Mutational analysis of a minibinder against a Clostridium recombinase

The target was a tyrosine-type recombinase/integrase from an unclassified Clostridium.

Target sequence: MLLRDLLREYIYECEIKKYSPRTIKEYRNNIKLFFNYLEKEYKIITLEQVSHVQIKNYLKYLTNKGCKETYVNGILKSLRGLYKYCEQEEYVNNNPCKRVSWQKEPKVVVNTFMDTEVIKMLLEVNV

Starting binder sequence: GPSSSADDEEIEALLSDAIDIALDLLEAAAESDDPDDAERLREQALQHLKIHFDQFASESDNEELKRAVRRAIRRAQ

Here is the predicted structure of the unmutated complex.
């Protein structure tokens, strides 16, 4: 199965499931970017050629280009959606994303304790 | 190198979509009440644009799109 044909099919599935236009645009773009990387770096153009190694190497490539954990996890989310579809359609025997871990995201210190309304009240204190 | 017209159209669509996604992220950053969240959203826009430009800059002859990507990168910084 050509990766180009798989992407077209998956995007149509997302449309049927009523995913938001923004989510569909992001998934299409993220998955196209990965498929272009596969063709450029490995000459891979078919679904059967892709393993967890290619996915791990792609995430390393993004990290080496300076992408942060939140961006890389957004990419992985798109790929997990694609391979869940492939698994449901029985296009793959093993889901390669199962062997690829999420990156740990840094925690924002200020947001652990206070919300916006509480902060506004504190800032409006009379002298 | 020499590519088909279909490949050129696909690359141009990818660059155009990347610009749209980045502009959406920059708009969300401008609307955010949290400065750390706004900076994170701008950084995501920048990362998205840079990866697409790095992958496709040498493969596209469309100088107008390349300039549009560079302008969007400058806005994200």
């Amino acid at each position: 199965m050509l990766l180009r044909d798989l992407l077209r099919e998956y995007i149509y599935e997302c449309e049927i499931k009523k995913y938001s236009p923004r989510t569909i645009k992001e998934y299409r773009n993220n998955i196209k970017l990965f498929f272009n990387y596969l063709e450029k770096e490995y000459k891979i153009i078919t679904l059967e050629q892709v393993s967890h190694v290619q996915i791990k190497n792609y995430l390393k490539y993004l990290t080496n280009k300076g992408c942060k954990e939140t961006y890389v996890n957004g990419i992985l989310k798109s790929l997990r959606g694609l391979y869940k579809y492939c698994e449901q359609e029985e296009y793959v025997n093993n889901n390669p994303c199962k062997r690829v871990s999420w990156q740990k995201e840094p925690k924002v210190v200020v947001n652990t304790f206070m919300d916006t309304e509480v902060i506004k009240m504190l800032l409006e204190v009379n002298v | 190198g020499p590519s088909s017209s279909a490949d050129d159209e696909e690359i141009e669509a990818l660059l155009s979509d990347a610009i749209d996604i980045a502009l959406d992220l920059l708009e969300a950053a401008a609307e955010s009440d949290d400065p750390d969240d706004a900076e994170r959203l701008r950084e995501q826009a920048l990362q998205h644009l840079k990866i697409h430009f790095d992958q496709f800059a040498s493969e596209s002859d469309n100088e107008e799109l390349k300039r549009a990507v560079r302008r969007a990168i400058r806005r994200a910084q």

All structures were computer models, and the effects on binding were predicted from them rather than measured.

Trial 1. D20Q/E43D was made in the starting design, which served as the reference until bettered. Binder Asp20 (helix 1) had formed a salt bridge with target Lys25, and binder Glu43 (helix 2) had rested against target Lys68. The predicted effect on affinity was detrimental, and no reliable binding mode emerged. Removing a charge or shortening an acid beside these lysines may have weakened the attraction, but the two effects could not be separated.

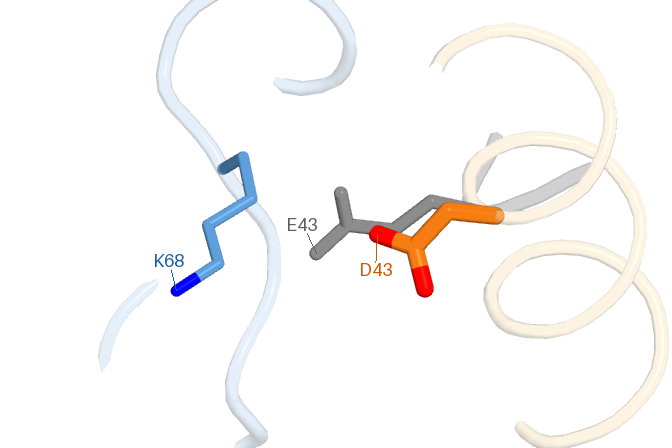
E43D overlaid on the reference pose near target Lys68, with the old side chain gray, the new one orange and the target blue. In every panel, a dashed line is a polar contact in that particular model; the text follows the consensus of the predictions, so the two can differ.

Trial 2. A13E replaced a helix 1 alanine that had no consistent target contact. Against the reference, the variant was computed to bind better, and it was kept. Glu13 formed a salt bridge with target Arg28, suggesting that the longer, acidic side chain reached a charge alanine could not use.

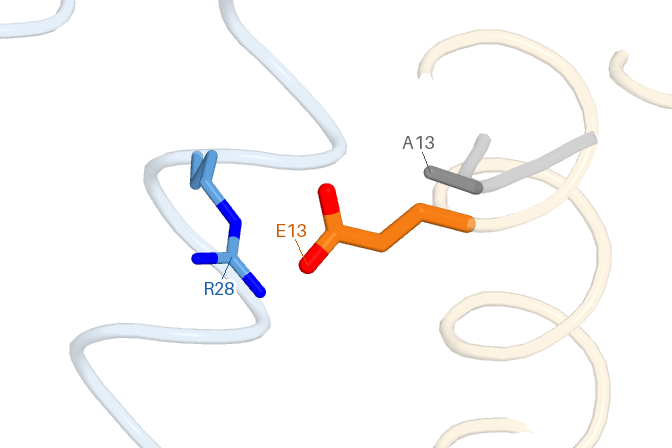
A13E with target Arg28.

Trial 3. D54L removed a helix 2 aspartate that hydrogen-bonded to target Tyr61 and lay against target Lys65 in a salt bridge. The variant's predicted affinity appeared far lower than that of the reference. It could not be placed with confidence, probably because leucine can supply neither polar interaction.

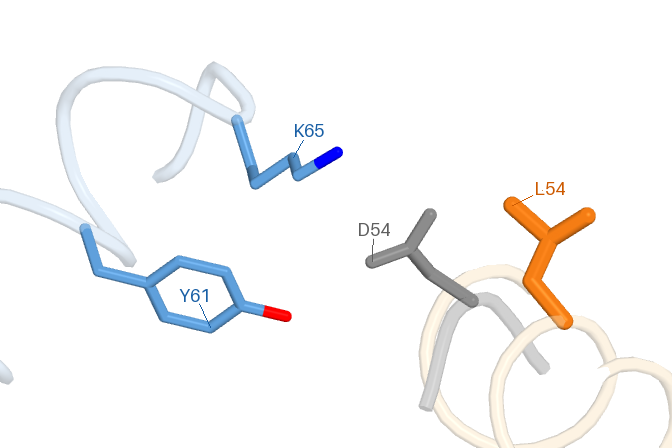
D54L overlaid on the reference pose, with target Tyr61 and Lys65.

Trial 4. I51M changed a helix 2 isoleucine nestled among target Leu33, Leu62, Lys65 and Cys67. Essentially no effect on affinity was expected, and Ile51 stayed. Methionine kept those neighbors and added target Tyr61 and Tyr71. However, binder His48 lost its hydrogen bonds to target Asn29 and Tyr71, and binder Glu10 left target Lys32, plausibly offsetting the extra packing.

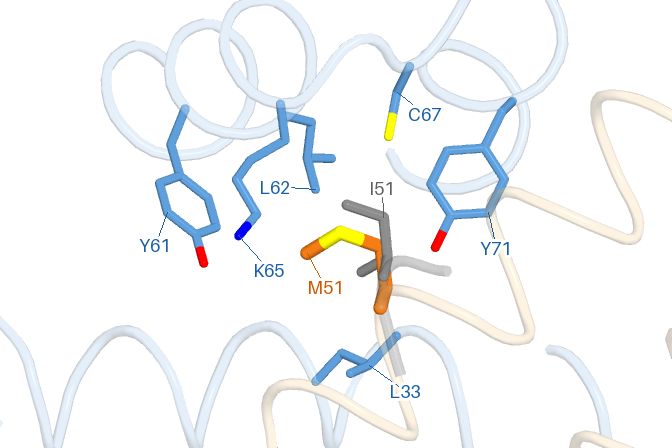
I51M among target Leu33, Tyr61, Leu62, Lys65, Cys67 and Tyr71.

Trial 5. E13D shortened the binder glutamate paired with target Arg28. Relative to the reference, modelled binding was worse. No dependable complex was obtained; since the charge was unchanged, glutamate's extra reach probably mattered.

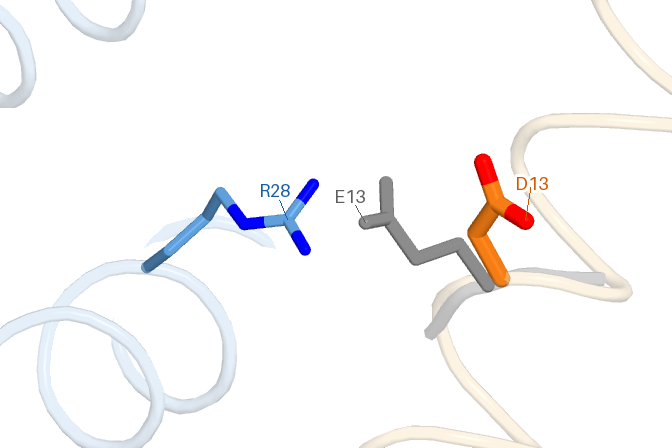
E13D with target Arg28.

Trial 6. D17Y replaced a helix 1 aspartate that touched target Lys25 and formed a salt bridge with target Arg28. Compared with the reference, the variant had much lower computed affinity. Its placement was uncertain, but a bulky, neutral ring likely suited this basic patch poorly.

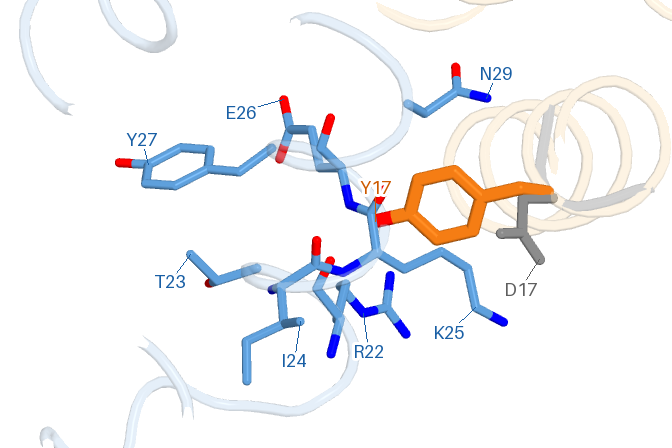
D17Y overlaid on the reference pose, near target Arg22, Lys25, Glu26 and Asn29.

Trial 7. I51R put arginine in place of the binder isoleucine contacting target Leu33, Leu62, Lys65 and Cys67. The predicted effect on affinity was strongly detrimental, with no convincing bound arrangement. Burying a positive charge among leucines and beside a lysine was presumably costly.

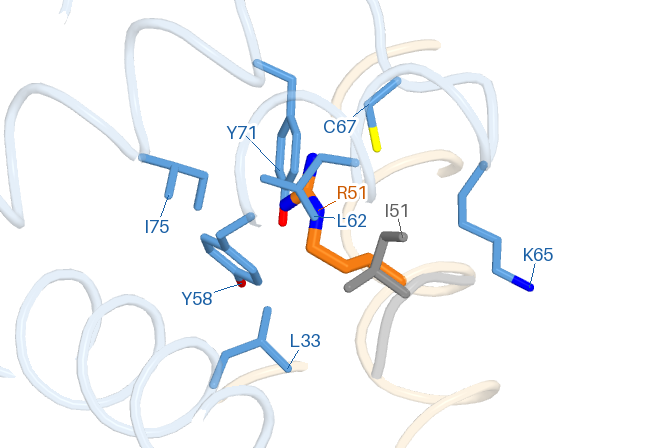
I51R overlaid on the reference pose, near target Leu33, Leu62, Lys65 and Cys67.

Trial 8. L14R altered a helix 1 leucine that leaned on target Lys32 and made a backbone hydrogen bond to target Asn29. Against the reference, the variant was computed to bind far worse. Its position on the target was unresolved, and repulsion between arginine and that lysine was one possible cause.

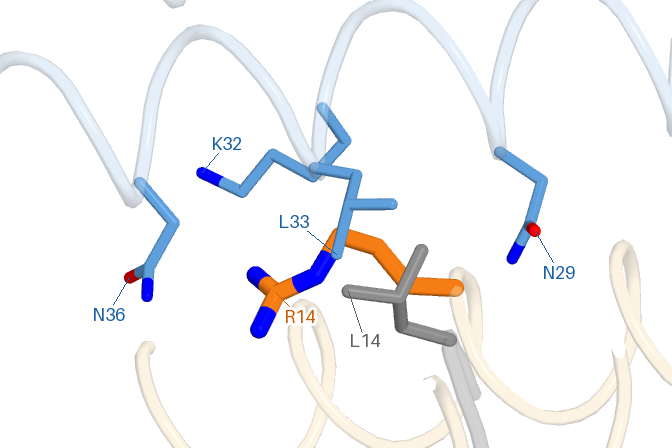
L14R overlaid on the reference pose, with target Asn29, Lys32, Leu33 and Asn36.

Trial 9. L23E exchanged a helix 1 leucine that made no persistent contact with the target. The variant's predicted affinity appeared higher than that of the reference, and the mutation was carried forward. Glu23 made no persistent contact either, so the interface did not explain the gain.

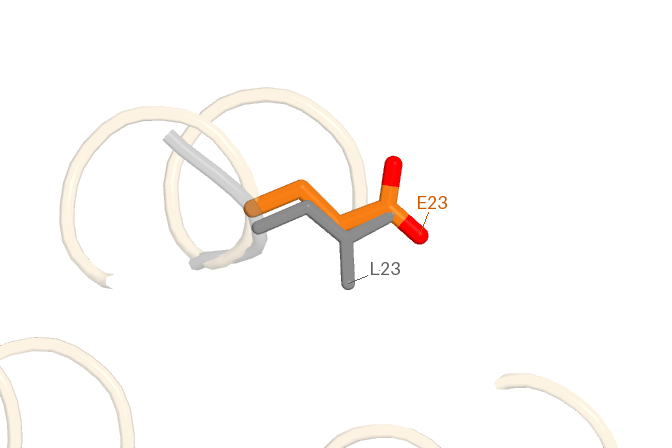
L23E, with no target residue near enough to be drawn.

Trial 10. D20E/Q44K changed binder Asp20, which was paired with target Lys25, and binder Gln44 (helix 2), which grazed target Thr70 and Tyr71. The predicted effect on affinity was beneficial, and both mutations were kept. Glu20 only brushed target Lys25, while Lys44 formed a salt bridge with target Glu26. The new charge pair may have helped, but neither mutation was tested alone.

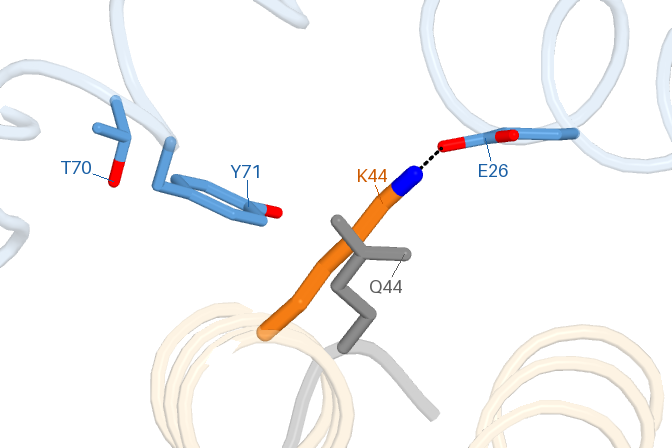
Q44K with target Glu26, Thr70 and Tyr71.

Trial 11. E10Q neutralized a helix 1 glutamate lying against target Lys32. Modelled binding was about equivalent to that of the reference, which was retained. Glutamine held no stable contact, suggesting that the original one contributed little.

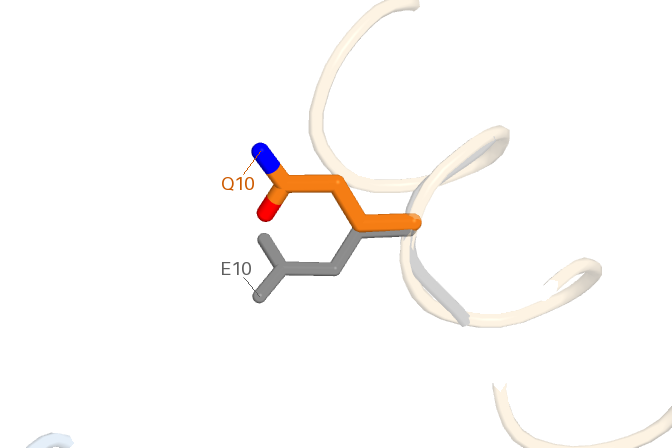
E10Q with the reference overlaid on the new pose and no target residue in drawing range.

Trial 12. Q47L replaced a helix 2 glutamine that contacted target Cys67, Lys68 and Tyr71 and hydrogen-bonded to that lysine's backbone. The variant's computed affinity was far below that of the reference. Leucine touched only target Cys67, and binder Glu43 lost its salt bridge to target Lys68. The amide probably anchored this target loop in a way a hydrocarbon could not.

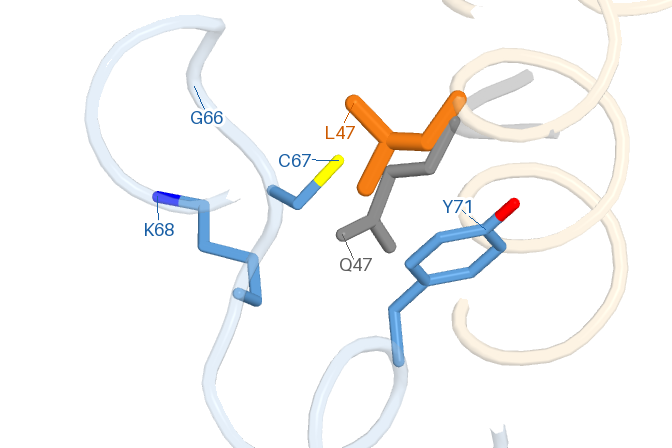
Q47L with target Gly66, Cys67, Lys68 and Tyr71.

Trial 13. L14D substituted an acid for the binder leucine beside target Asn29 and Lys32. The expected effect on affinity was detrimental. Asp14 preserved both contacts, and it and binder Glu10 gained salt bridges to target Lys32, but binder Glu13 and Glu43 lost theirs to target Lys32 and Lys68, respectively. Binder Ile51 also traded target Tyr61 for Leu33 and Cys67. The acids may simply have competed for one lysine, at the expense of leucine's nonpolar surface.

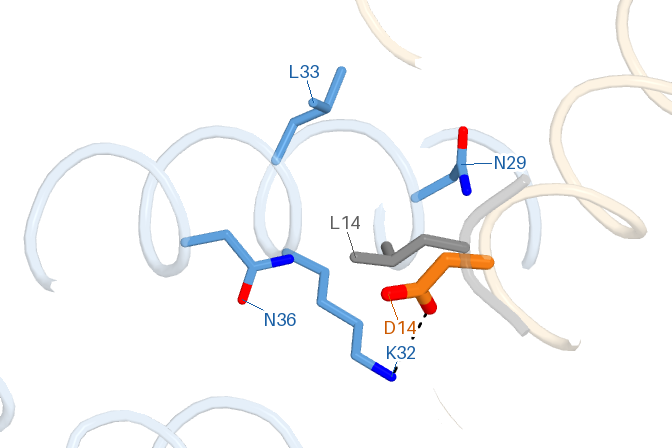
L14D with target Asn29, Lys32, Leu33 and Asn36.

Trial 14. D36Q changed a helix 2 aspartate with no regular partner on the target. Against the reference, the variant was computed to be roughly equivalent and was not adopted. Gln36 also lacked a partner, consistent with a position that mattered little to the interface.

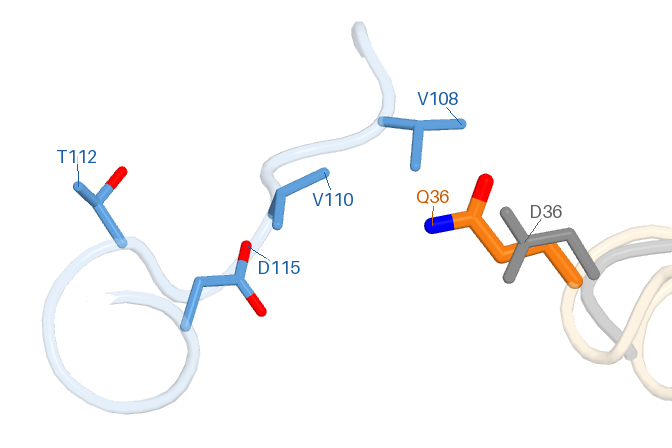
D36Q with target Val108, Val110, Thr112 and Asp115.

Trial 15. K50L replaced a helix 2 lysine that did not steadily engage the target. The variant's predicted affinity appeared higher, and it became the reference. Leu50 settled against target Leu122, and binder Leu14 gained packing against target Asn29. Meeting a target leucine with a nonpolar side chain likely extended the hydrophobic interface.

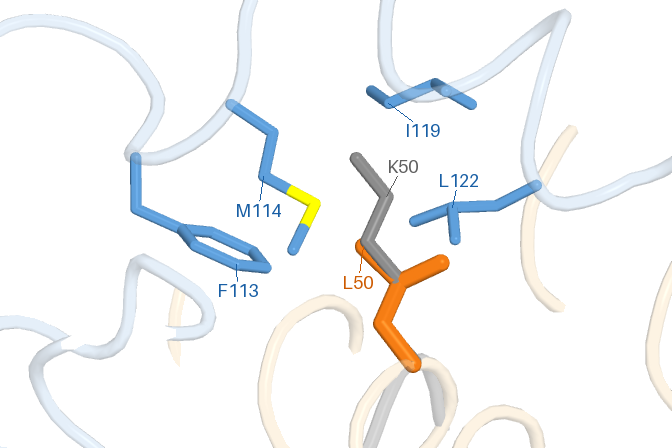
K50L with the reference overlaid on the new pose, near target Phe113, Met114, Ile119 and Leu122.

Trial 16. F53W/Q55F altered two helix 2 residues. Phe53 had contacted target Leu122, while Gln55 had touched target Leu33, with a hydrogen bond to target Asn36 and a backbone one to target Lys40. The predicted effect on affinity was beneficial, and both were carried forward. Trp53 stayed on target Leu122, and Phe55 fitted against target Leu33, Asn36, Tyr37, Lys40 and Tyr61. Binder Glu10 and Arg74 gained contacts with target Asn36 and Leu123, respectively, while binder Leu14 lost its packing on target Asn29 and binder Asp17 its bridge to target Arg28. Broader aromatic packing plausibly helped, though neither mutation could be credited alone.

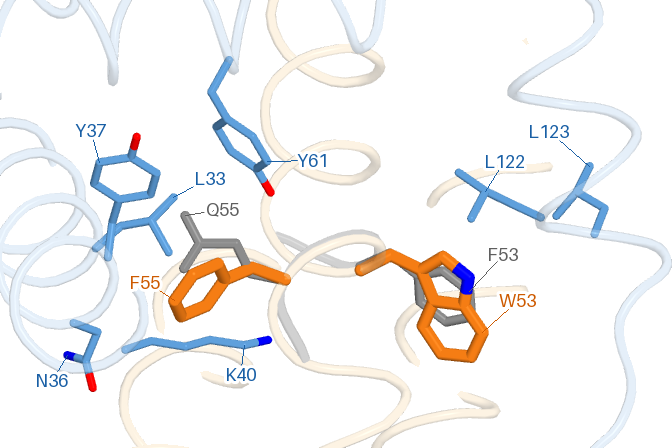
F53W/Q55F with target Leu33, Asn36, Tyr37, Lys40, Tyr61, Leu122 and Leu123.

Trial 17. F55E replaced the binder ring lying among target Leu33, Asn36, Tyr37, Lys40 and Tyr61. Relative to the reference, modelled binding was far worse. Glu55 formed a salt bridge with target Lys40 and a hydrogen bond with target Tyr61 but left the other neighbors. Binder Ile51 lost target Tyr61 and Tyr71, and binder Glu10 lost target Asn36, although binder Asp17 regained target Arg28. The polar gains apparently could not replace aromatic packing.

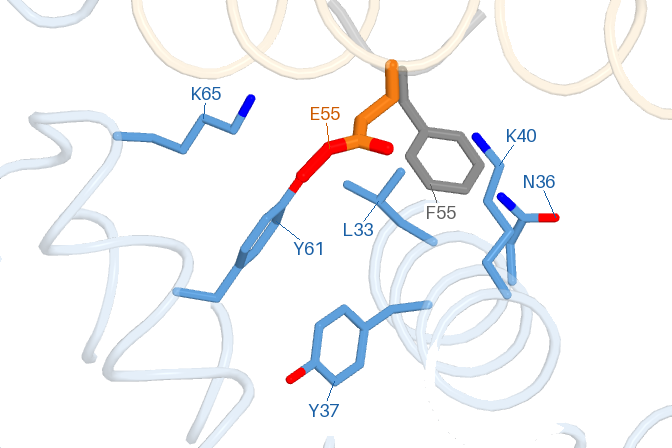
F55E with target Leu33, Asn36, Tyr37, Lys40, Tyr61 and Lys65.

Trial 18. I51M was repeated, with binder Ile51 now contacting target Tyr61, Leu62, Lys65 and Tyr71. The variant's predicted affinity appeared far lower than that of the reference. Methionine exchanged target Tyr61 for Cys67, binder Phe55 lost target Asn36 and Lys40, and binder Glu10 lost its hydrogen bond to target Asn36. A mutation tolerated in trial 4 may now have disturbed the neighboring phenylalanine.

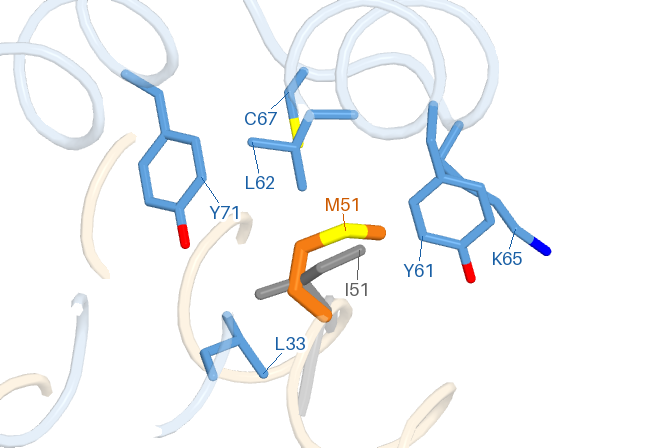
I51M with target Leu33, Tyr61, Leu62, Lys65, Cys67 and Tyr71.

The best design, from trial 16, carried A13E/D20E/L23E/Q44K/K50L/F53W/Q55F. It had a confidently modelled interface and was predicted to bind far better than the starting design.

Final binder sequence: GPSSSADDEEIEELLSDAIEIAEDLLEAAAESDDPDDAERLREKALQHLLIHWDFFASESDNEELKRAVRRAIRRAQ

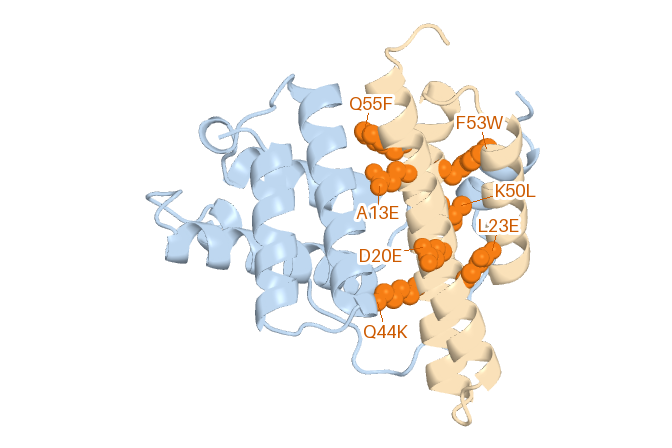
The final complex, with the target pale blue, the binder pale orange and the mutated side chains as orange spheres.

The predictions favored a nonpolar core on binder helix 2: isoleucine at 51 against target Leu62 and Tyr71, an aromatic ring at 55 near target Leu33 and Tyr37, and hydrophobic residues at 50 and 53 facing target Leu122. Around it they favored polar anchors, notably binder Gln47 on the target Lys68 backbone and binder Asp54 on target Tyr61 and Lys65. Binder His48 and His52 hydrogen-bonded to target Asn29 but were never varied.

On helix 1, the predictions favored Leu14 flanked by acids, particularly Glu13 and Asp17, facing the basic stretch of target Lys25, Arg28 and Lys32. Charges were also matched on helix 2, where binder Glu43, Lys44 and Glu59 met target Lys68, Glu26 and Lys40, respectively. The predictions disfavored charge at binder positions 14, 51 and 55, leucine at 47 or 54, tyrosine at 17, a shorter acid at 13, and methionine at 51 in the final design. A new salt bridge did not pay where it displaced a well-packed nonpolar side chain.